The starting design was a 92-residue minibinder that lay against a four-helix bundle protein from a Planctomycetota bacterium.

Target: MRFEELRVWQEARKLVRDVHVALKHLRNDAGLGDQMRRAAISVVSNIAEGNDRGTSREFRQFLIIARGSCGELRAQLYVASDLGYLDEGRFTELTTQASVLSKMLSAFIASLTKQ

Starting design: DDEEDEELELNDNEVKLLLKIIAHSLKEDVDLEEVFLLFDFLMKGVKKDKEKFEKTKEQVKEMIEELLKNHPEKKERIEEFKKHVEEYFKKN

Folding the sequences together gives this model.
Amino acid sequence: MRFEELRVWQEARKLVRDVHVALKHLRNDAGLGDQMRRAAISVVSNIAEGNDRGTSREFRQFLIIARGSCGELRAQLYVASDLGYLDEGRFTELTTQASVLSKMLSAFIASLTKQ
Amino acid sequence: DDEEDEELELNDNEVKLLLKIIAHSLKEDVDLEEVFLLFDFLMKGVKKDKEKFEKTKEQVKEMIEELLKNHPEKKERIEEFKKHVEEYFKKN
């Protein structure tokens, strides 16, 4: 299966776009915006690489890494909110999106360990 | 792994988003096995709260009815998902 056809990859791609839109006007943020964009891109990249490695074991390993990056982004969203970089509505939308994505990754990881 | 499953509890916003993702997946050519996985995960995420479980069960049924009404061209696909859902509810 091509990674472009995976819903979890498509949702990760959407998250990258939504993070970029939310942060594109941010100034003097001590590099937080760049870190958040990198964490989001890491989710996308690891899902794609894991899928293309061709075995369930390797796919699972990369999905675990992707989930870690998704958790990193989720934590950074709280920081961005605390510093006034995100309004409450955007914070709620992005953290919900990141949380659901992390949980989708967990479901896939579990499915790859079951017989 | 039971410890990980326990921490995967879903709040109302997460349930709403996941239902939307499932509905969109049924209208597209996403692999039905992925959609089944998402549904099973949704129901696991609400299973510990009886009221939330029953509410989500009704939301899934309503989603299926709406899809059958508005997307007759996807009927076979939606019916296959419906069978999976009914099997799940018989077991749980």

The binder's first helix set Glu14, Leu17 and Ile21 along a target surface running from Lys103 and Val100 to Arg7 and Glu11. Its second helix placed Glu34 near the target's N-terminus, and Leu37, Leu38 and Phe41 against the stretch from target Lys103 to Ser111. All structures and changes in binding described here were computed, not measured. Each step made one or two swaps in the parent, the best design up to that point.

## Step 1: Leu37Phe

Leu37Phe, in the second helix, was predicted to be harmless. Leucine had rested against target Ala107, Phe108 and Ser111, while the ring reached only Ala107. Gains elsewhere, such as binder Leu18 meeting target Val100, may have offset the loss. The parent stayed.

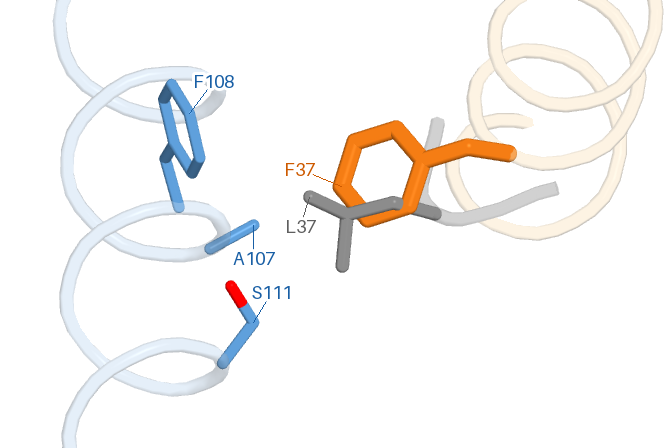
Leu37Phe beside target Ala107, Phe108 and Ser111, with the old side chain gray, the new one orange and target residues blue. Here and below, any dashes link polar atoms that lie close in one sampled model; the text goes by what most predictions agree on, which may be fewer bonds.

## Step 2: Glu14Met and Ser25Thr

With Glu14Met and Ser25Thr in the first helix, the modelled interaction got weaker, and the binder could not be placed reliably. Glu14 had hydrogen-bonded to target Ser99 and formed a salt bridge with Lys103, which methionine cannot do. Ser25 had hydrogen-bonded to target Arg7. The paired swaps left the blame unassigned.

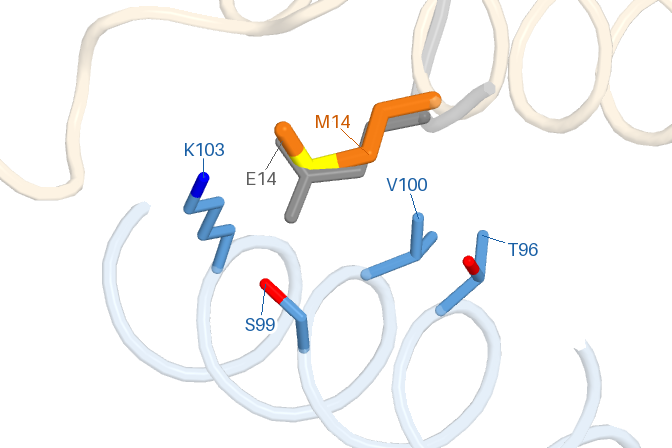
Glu14Met overlaid on the parent's pose, near target Ser99, Val100 and Lys103.

## Step 3: Glu34Ala

Glu34Ala underperformed in silico, leaving the binding mode uncertain. The glutamate had lain against target Leu6 and Arg7 and hydrogen-bonded to the backbone of Arg7 and Val8. A methyl group has neither that reach nor that polarity.

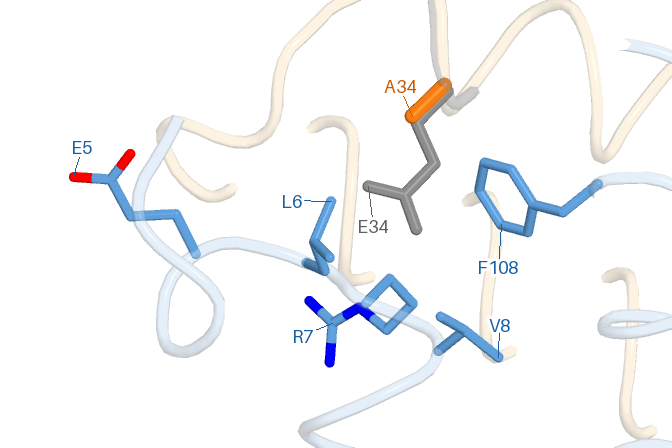
Glu34Ala overlaid on the parent's pose, near target Leu6, Arg7 and Val8.

## Step 4: Ile21Phe

Ile21Phe was predicted to diminish binding, and no dependable pose emerged. Isoleucine had fitted against target Arg7 and Glu11, where a rigid aromatic ring may have been too bulky.

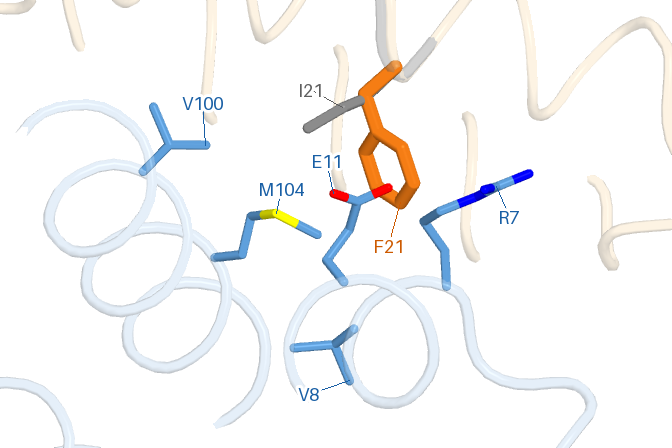
Ile21Phe overlaid on the parent's pose, near target Arg7, Glu11 and Met104.

## Step 5: Asp31Asn and Glu34Gln

Asp31Asn and Glu34Gln together made the modelled interaction much stronger. In the loop between the helices, Asn31 gave up the aspartate's contact with target Met1. Gln34 hydrogen-bonded to the target backbone at Glu5 and Arg7, instead of Arg7 and Val8, while binder Leu37 lost its contacts.

An amide can donate hydrogen bonds as well as accept them, which may suit exposed backbone. Shedding negative charge near target Glu5 might also have helped. Neither swap could be credited alone, and both passed into the new parent.

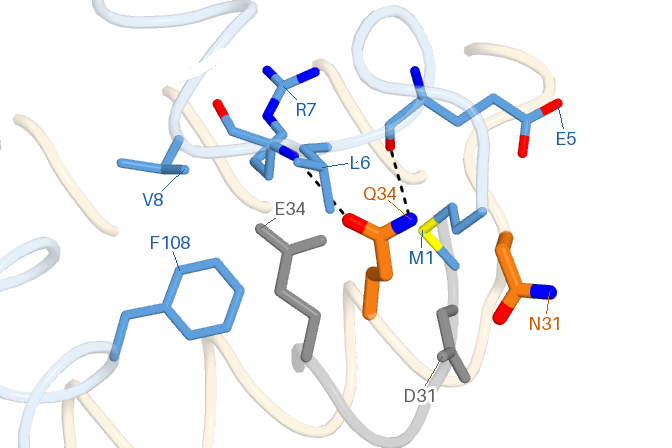
Asp31Asn and Glu34Gln beside target Met1, Glu5, Leu6 and Arg7.

## Step 6: Asn13Gln and Leu38Met

The combination of Asn13Gln and Leu38Met was predicted to be harmful. Gln13 turned a simple contact with target Thr96 into a hydrogen bond, and Met38 touched target Arg7 as leucine had. However, binder Leu18 and Phe41 left target Val100 and Met104, respectively. The lost nonpolar contact may have outweighed the new bond.

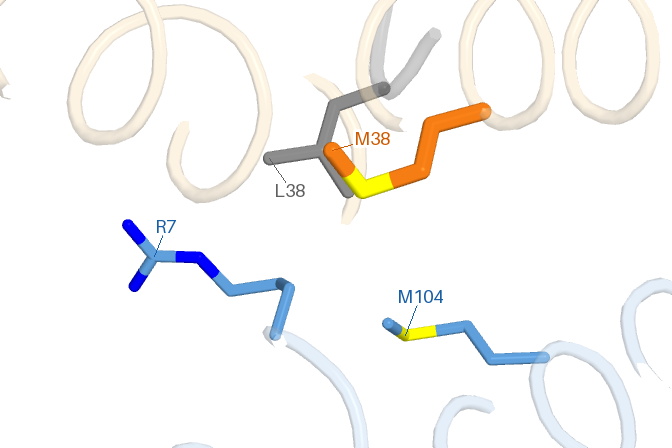
Leu38Met beside target Arg7 and Met104.

## Step 7: Leu17Lys

Leu17Lys badly underperformed in silico, with no trustworthy placement of the binder. Leucine had covered target Thr96, Gln97 and Val100, and burying a charge on this uncharged patch was probably costly.

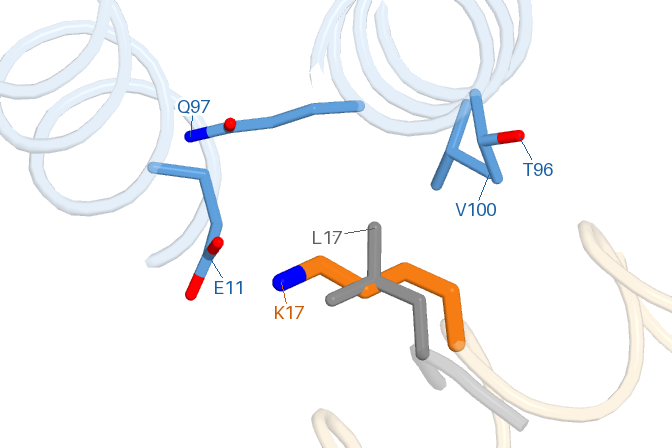
Leu17Lys near target Thr96, Gln97 and Val100.

## Step 8: Leu17Ala

Leu17Ala was predicted to diminish binding sharply. Alanine only grazed target Thr96 and Val100, lost Gln97, and the binder shifted. Taken with the lysine result, this suggested that the site needed both nonpolar character and enough bulk to fill it.

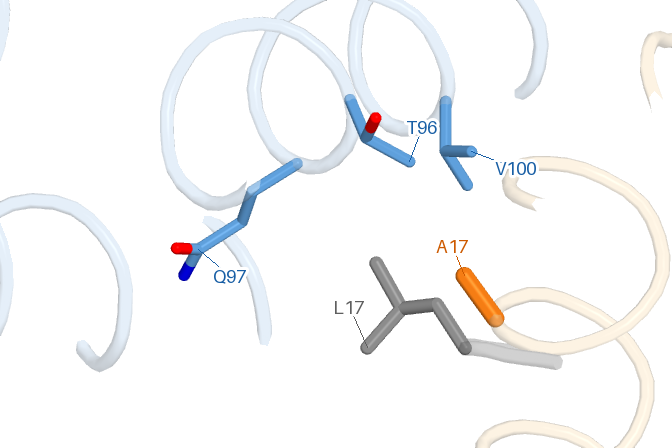
Leu17Ala beside target Thr96, Gln97 and Val100.

## Step 9: Leu38Tyr and Phe41Trp

After Leu38Tyr and Phe41Trp, the modelled interaction became far weaker. Tyr38 kept target Arg7 and added Met104, while Trp41 kept Ala107 but traded Lys103 and Met104 for Ser106. Binder Leu18 also lost target Val100. Enlarging neighbors on one helix face may have strained the fit, though either swap could have been responsible.

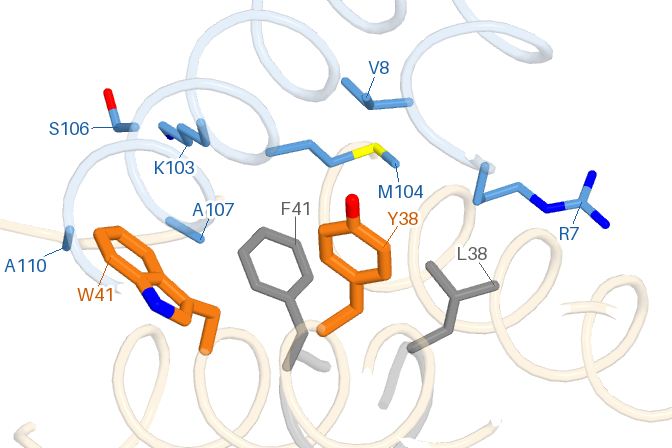
Leu38Tyr and Phe41Trp beside target Arg7, Lys103, Met104, Ser106 and Ala107.

## Step 10: Asn13His

Asn13His was predicted to be very harmful, and its pose was unresolved. Asparagine had sat against target Thr96. The larger ring may not have fitted there, but that modest contact hardly explained so large an effect.

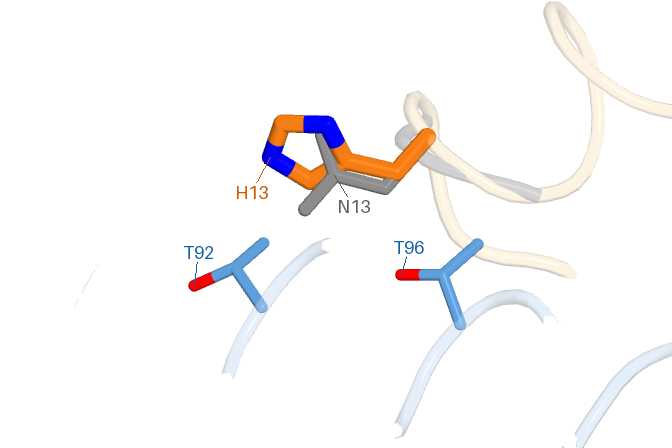
Asn13His near target Thr92 and Thr96.

## Step 11: Phe41Asp

Phe41Asp greatly weakened the modelled interaction and left no convincing complex. The ring had lain across target Lys103, Met104 and Ala107. Aspartate holds its charge close to the backbone and is a poor helix former, and either trait could have mattered.

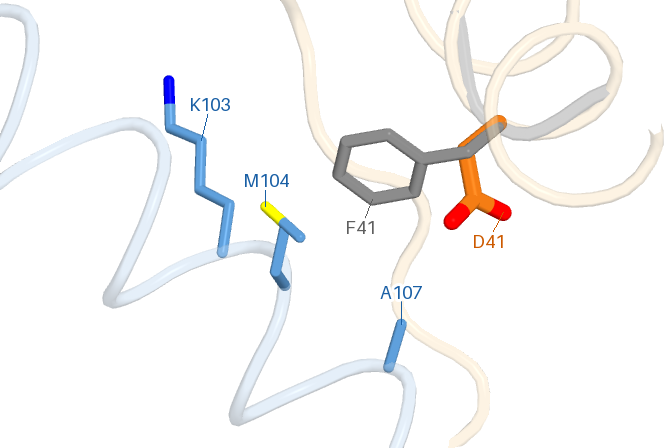
Phe41Asp overlaid on the parent's pose, near target Lys103, Met104 and Ala107.

## Step 12: His24Asp

His24Asp, in the first helix, was predicted to boost binding greatly. Histidine had made no consistent target contact, and aspartate just brushed target Arg7. Binder Asn31, Gln34 and Leu37 gained contact with target Met1, Leu6 and Phe108, respectively, while some contacts of binder Leu18, Leu38 and Phe41 lapsed. Attraction to the arginine may have reseated the binder, although no salt bridge appeared. This variant became the parent.

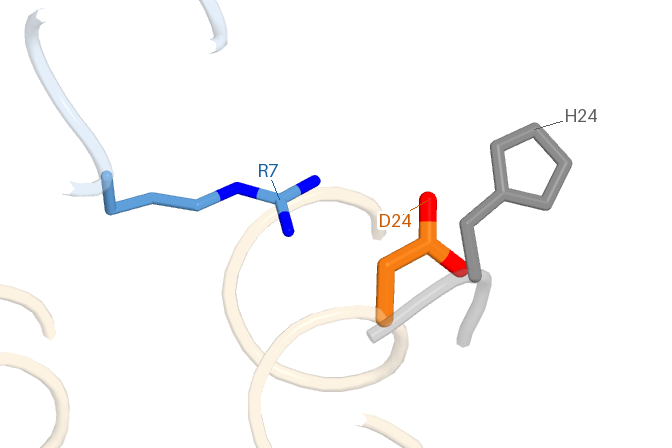
His24Asp beside target Arg7.

## Step 13: Glu6Lys

Glu6Lys left predicted binding about the same. Neither side chain engaged the target from the binder's N-terminal loop, which probably explained why a charge reversal mattered so little. The swap was not kept.

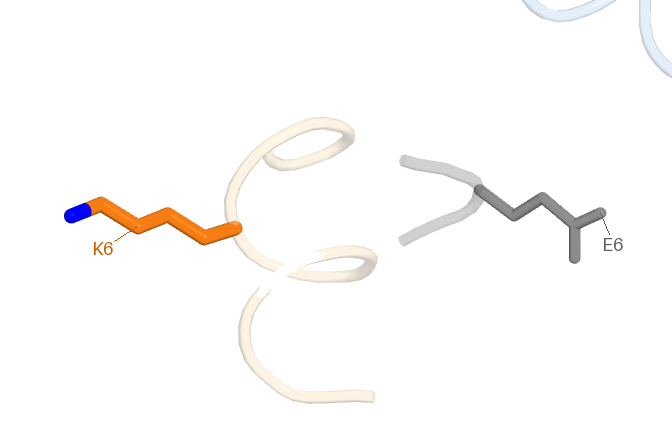
Glu6Lys with the old binder laid onto the new pose and no target residue close enough to draw.

## Step 14: Gln34Ile

Gln34Ile underperformed in silico by a wide margin. Isoleucine touched target Met1 but lost Leu6 and the backbone hydrogen bonds to Glu5 and Arg7. Binder Leu37 also came away from target Phe108 and Ser111. As with alanine, a nonpolar side chain seemed unable to anchor this end of the helix.

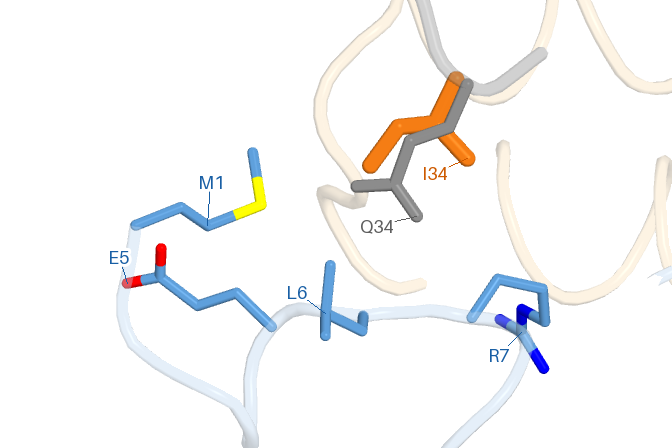
Gln34Ile beside target Met1, Glu5, Leu6 and Arg7.

## Step 15: Ser25Gly

Ser25Gly made the modelled interaction much weaker. Both residues only skimmed target Arg7, so direct contact did not explain it. Glycine may have loosened the end of the first helix: contacts rearranged, with binder Gln34 losing target Leu6 and binder Leu37 losing target Phe108 and Ser111.

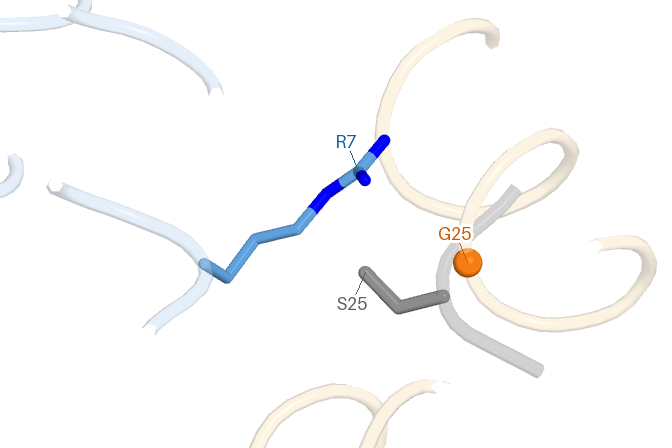
Ser25Gly beside target Arg7.

## Step 16: Glu14Met

Glu14Met, this time alone, was predicted to be severely harmful, and the binder again had no reliable placement. Methionine might cover target Val100, but could not replace glutamate's polar bonds to Ser99 and Lys103. This swap may therefore have been enough to account for step 2.

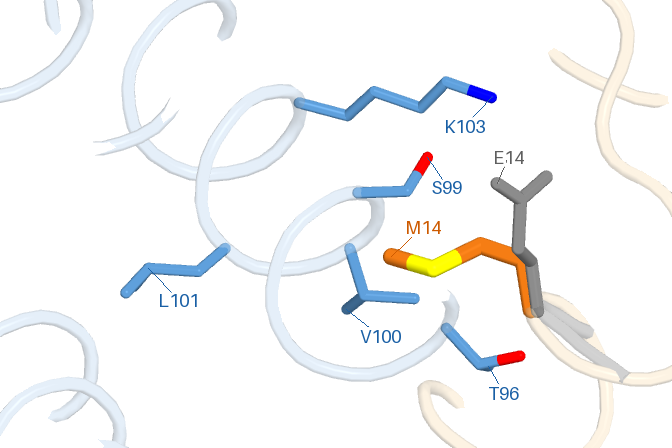
Glu14Met overlaid on the parent's pose, near target Ser99, Val100 and Lys103.

## Step 17: Glu14Asp

With Glu14Asp, predicted binding fell steeply. Aspartate retained the salt bridge to target Lys103 and the contact with Val100, but lost the hydrogen bond to Ser99. Charge alone was apparently insufficient without glutamate's extra reach.

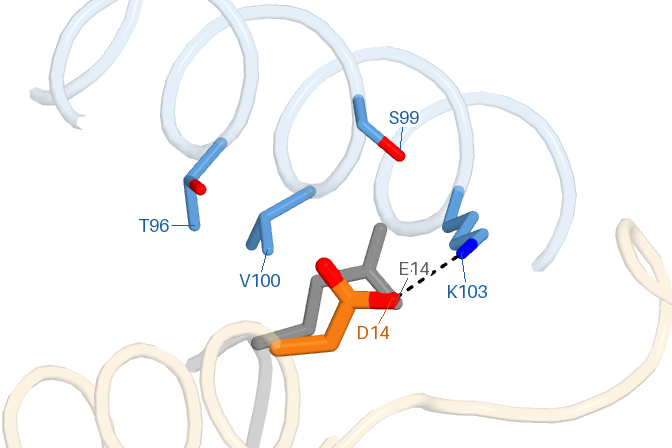
Glu14Asp beside target Ser99, Val100 and Lys103.

## Step 18: Phe41Glu

Phe41Glu outperformed the parent in silico and was carried forward. Glutamate kept the ring's contact with target Ala107 but not Lys103, and binder Glu9 lost its backbone hydrogen bond to that lysine. These contacts did not explain the gain.

Compared with the aspartate of step 11, glutamate is longer and better suited to a helix. The parent also differed, since Phe41 had by now left target Met104 and may have been easier to replace.

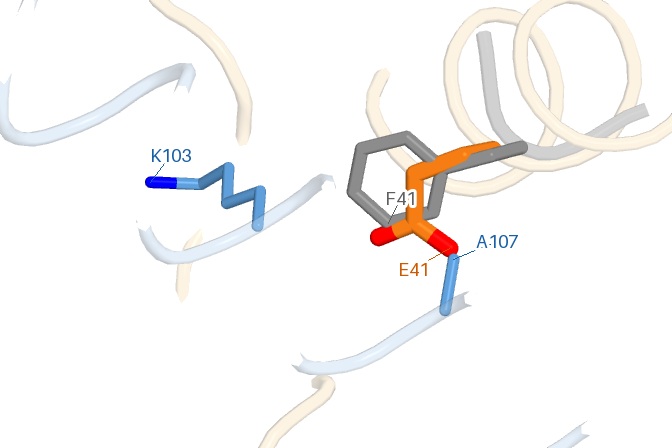
Phe41Glu beside target Lys103 and Ala107.

## Step 19: Pro72Gly

Pro72Gly was predicted to be harmless, with no clear benefit. This binder loop position made no lasting target contact with either residue, and the parent was retained.

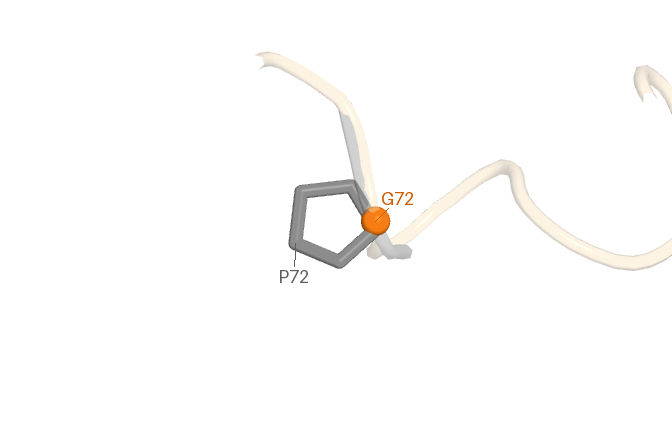
Pro72Gly, with no target residue close enough to draw.

## The resulting design

The best design came from step 18 and carried His24Asp, Asp31Asn, Glu34Gln and Phe41Glu. It far outperformed the start in silico, and its interface was modelled with confidence.

Final design: DDEEDEELELNDNEVKLLLKIIADSLKEDVNLEQVFLLFDELMKGVKKDKEKFEKTKEQVKEMIEELLKNHPEKKERIEEFKKHVEEYFKKN

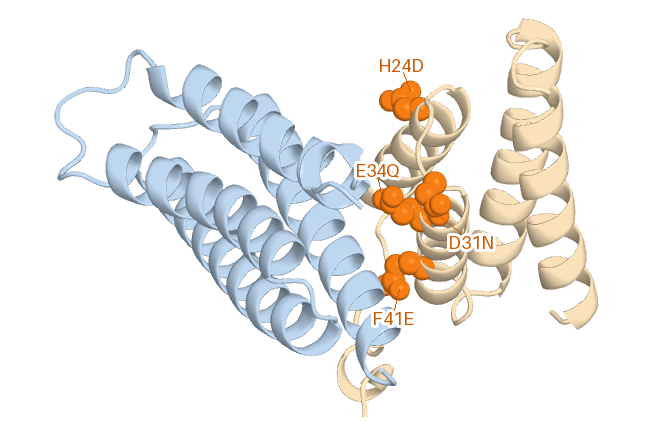
The final complex, with the target pale blue, the binder pale orange and the changed side chains as orange spheres.

## What this target wants

The predictions favored a binder with glutamate at 14, reaching both target Ser99 and Lys103, and leucine at 17, covering target Thr96, Gln97 and Val100. They favored glutamine at 34, introduced together with Asn31, for hydrogen bonds to the target's N-terminal backbone.

Around target Arg7, the preferred binder had Ile21 for nonpolar contact, Asp24 nearby and Glu28 in a salt bridge, though the last was never varied. Binder Leu37 and Leu38 covered target Met104, Ala107, Phe108 and Ser111, and position 41 did best with glutamate once Asp24 was present.

The models argued against shortening or neutralizing binder Glu14, shrinking or charging Leu17, and making position 34 nonpolar. They also disfavored histidine at 13, phenylalanine at 21, glycine at 25, aspartate at 41, and larger rings at 38 and 41 together. Swaps away from the interface, at 6 and 72, offered no predicted gain.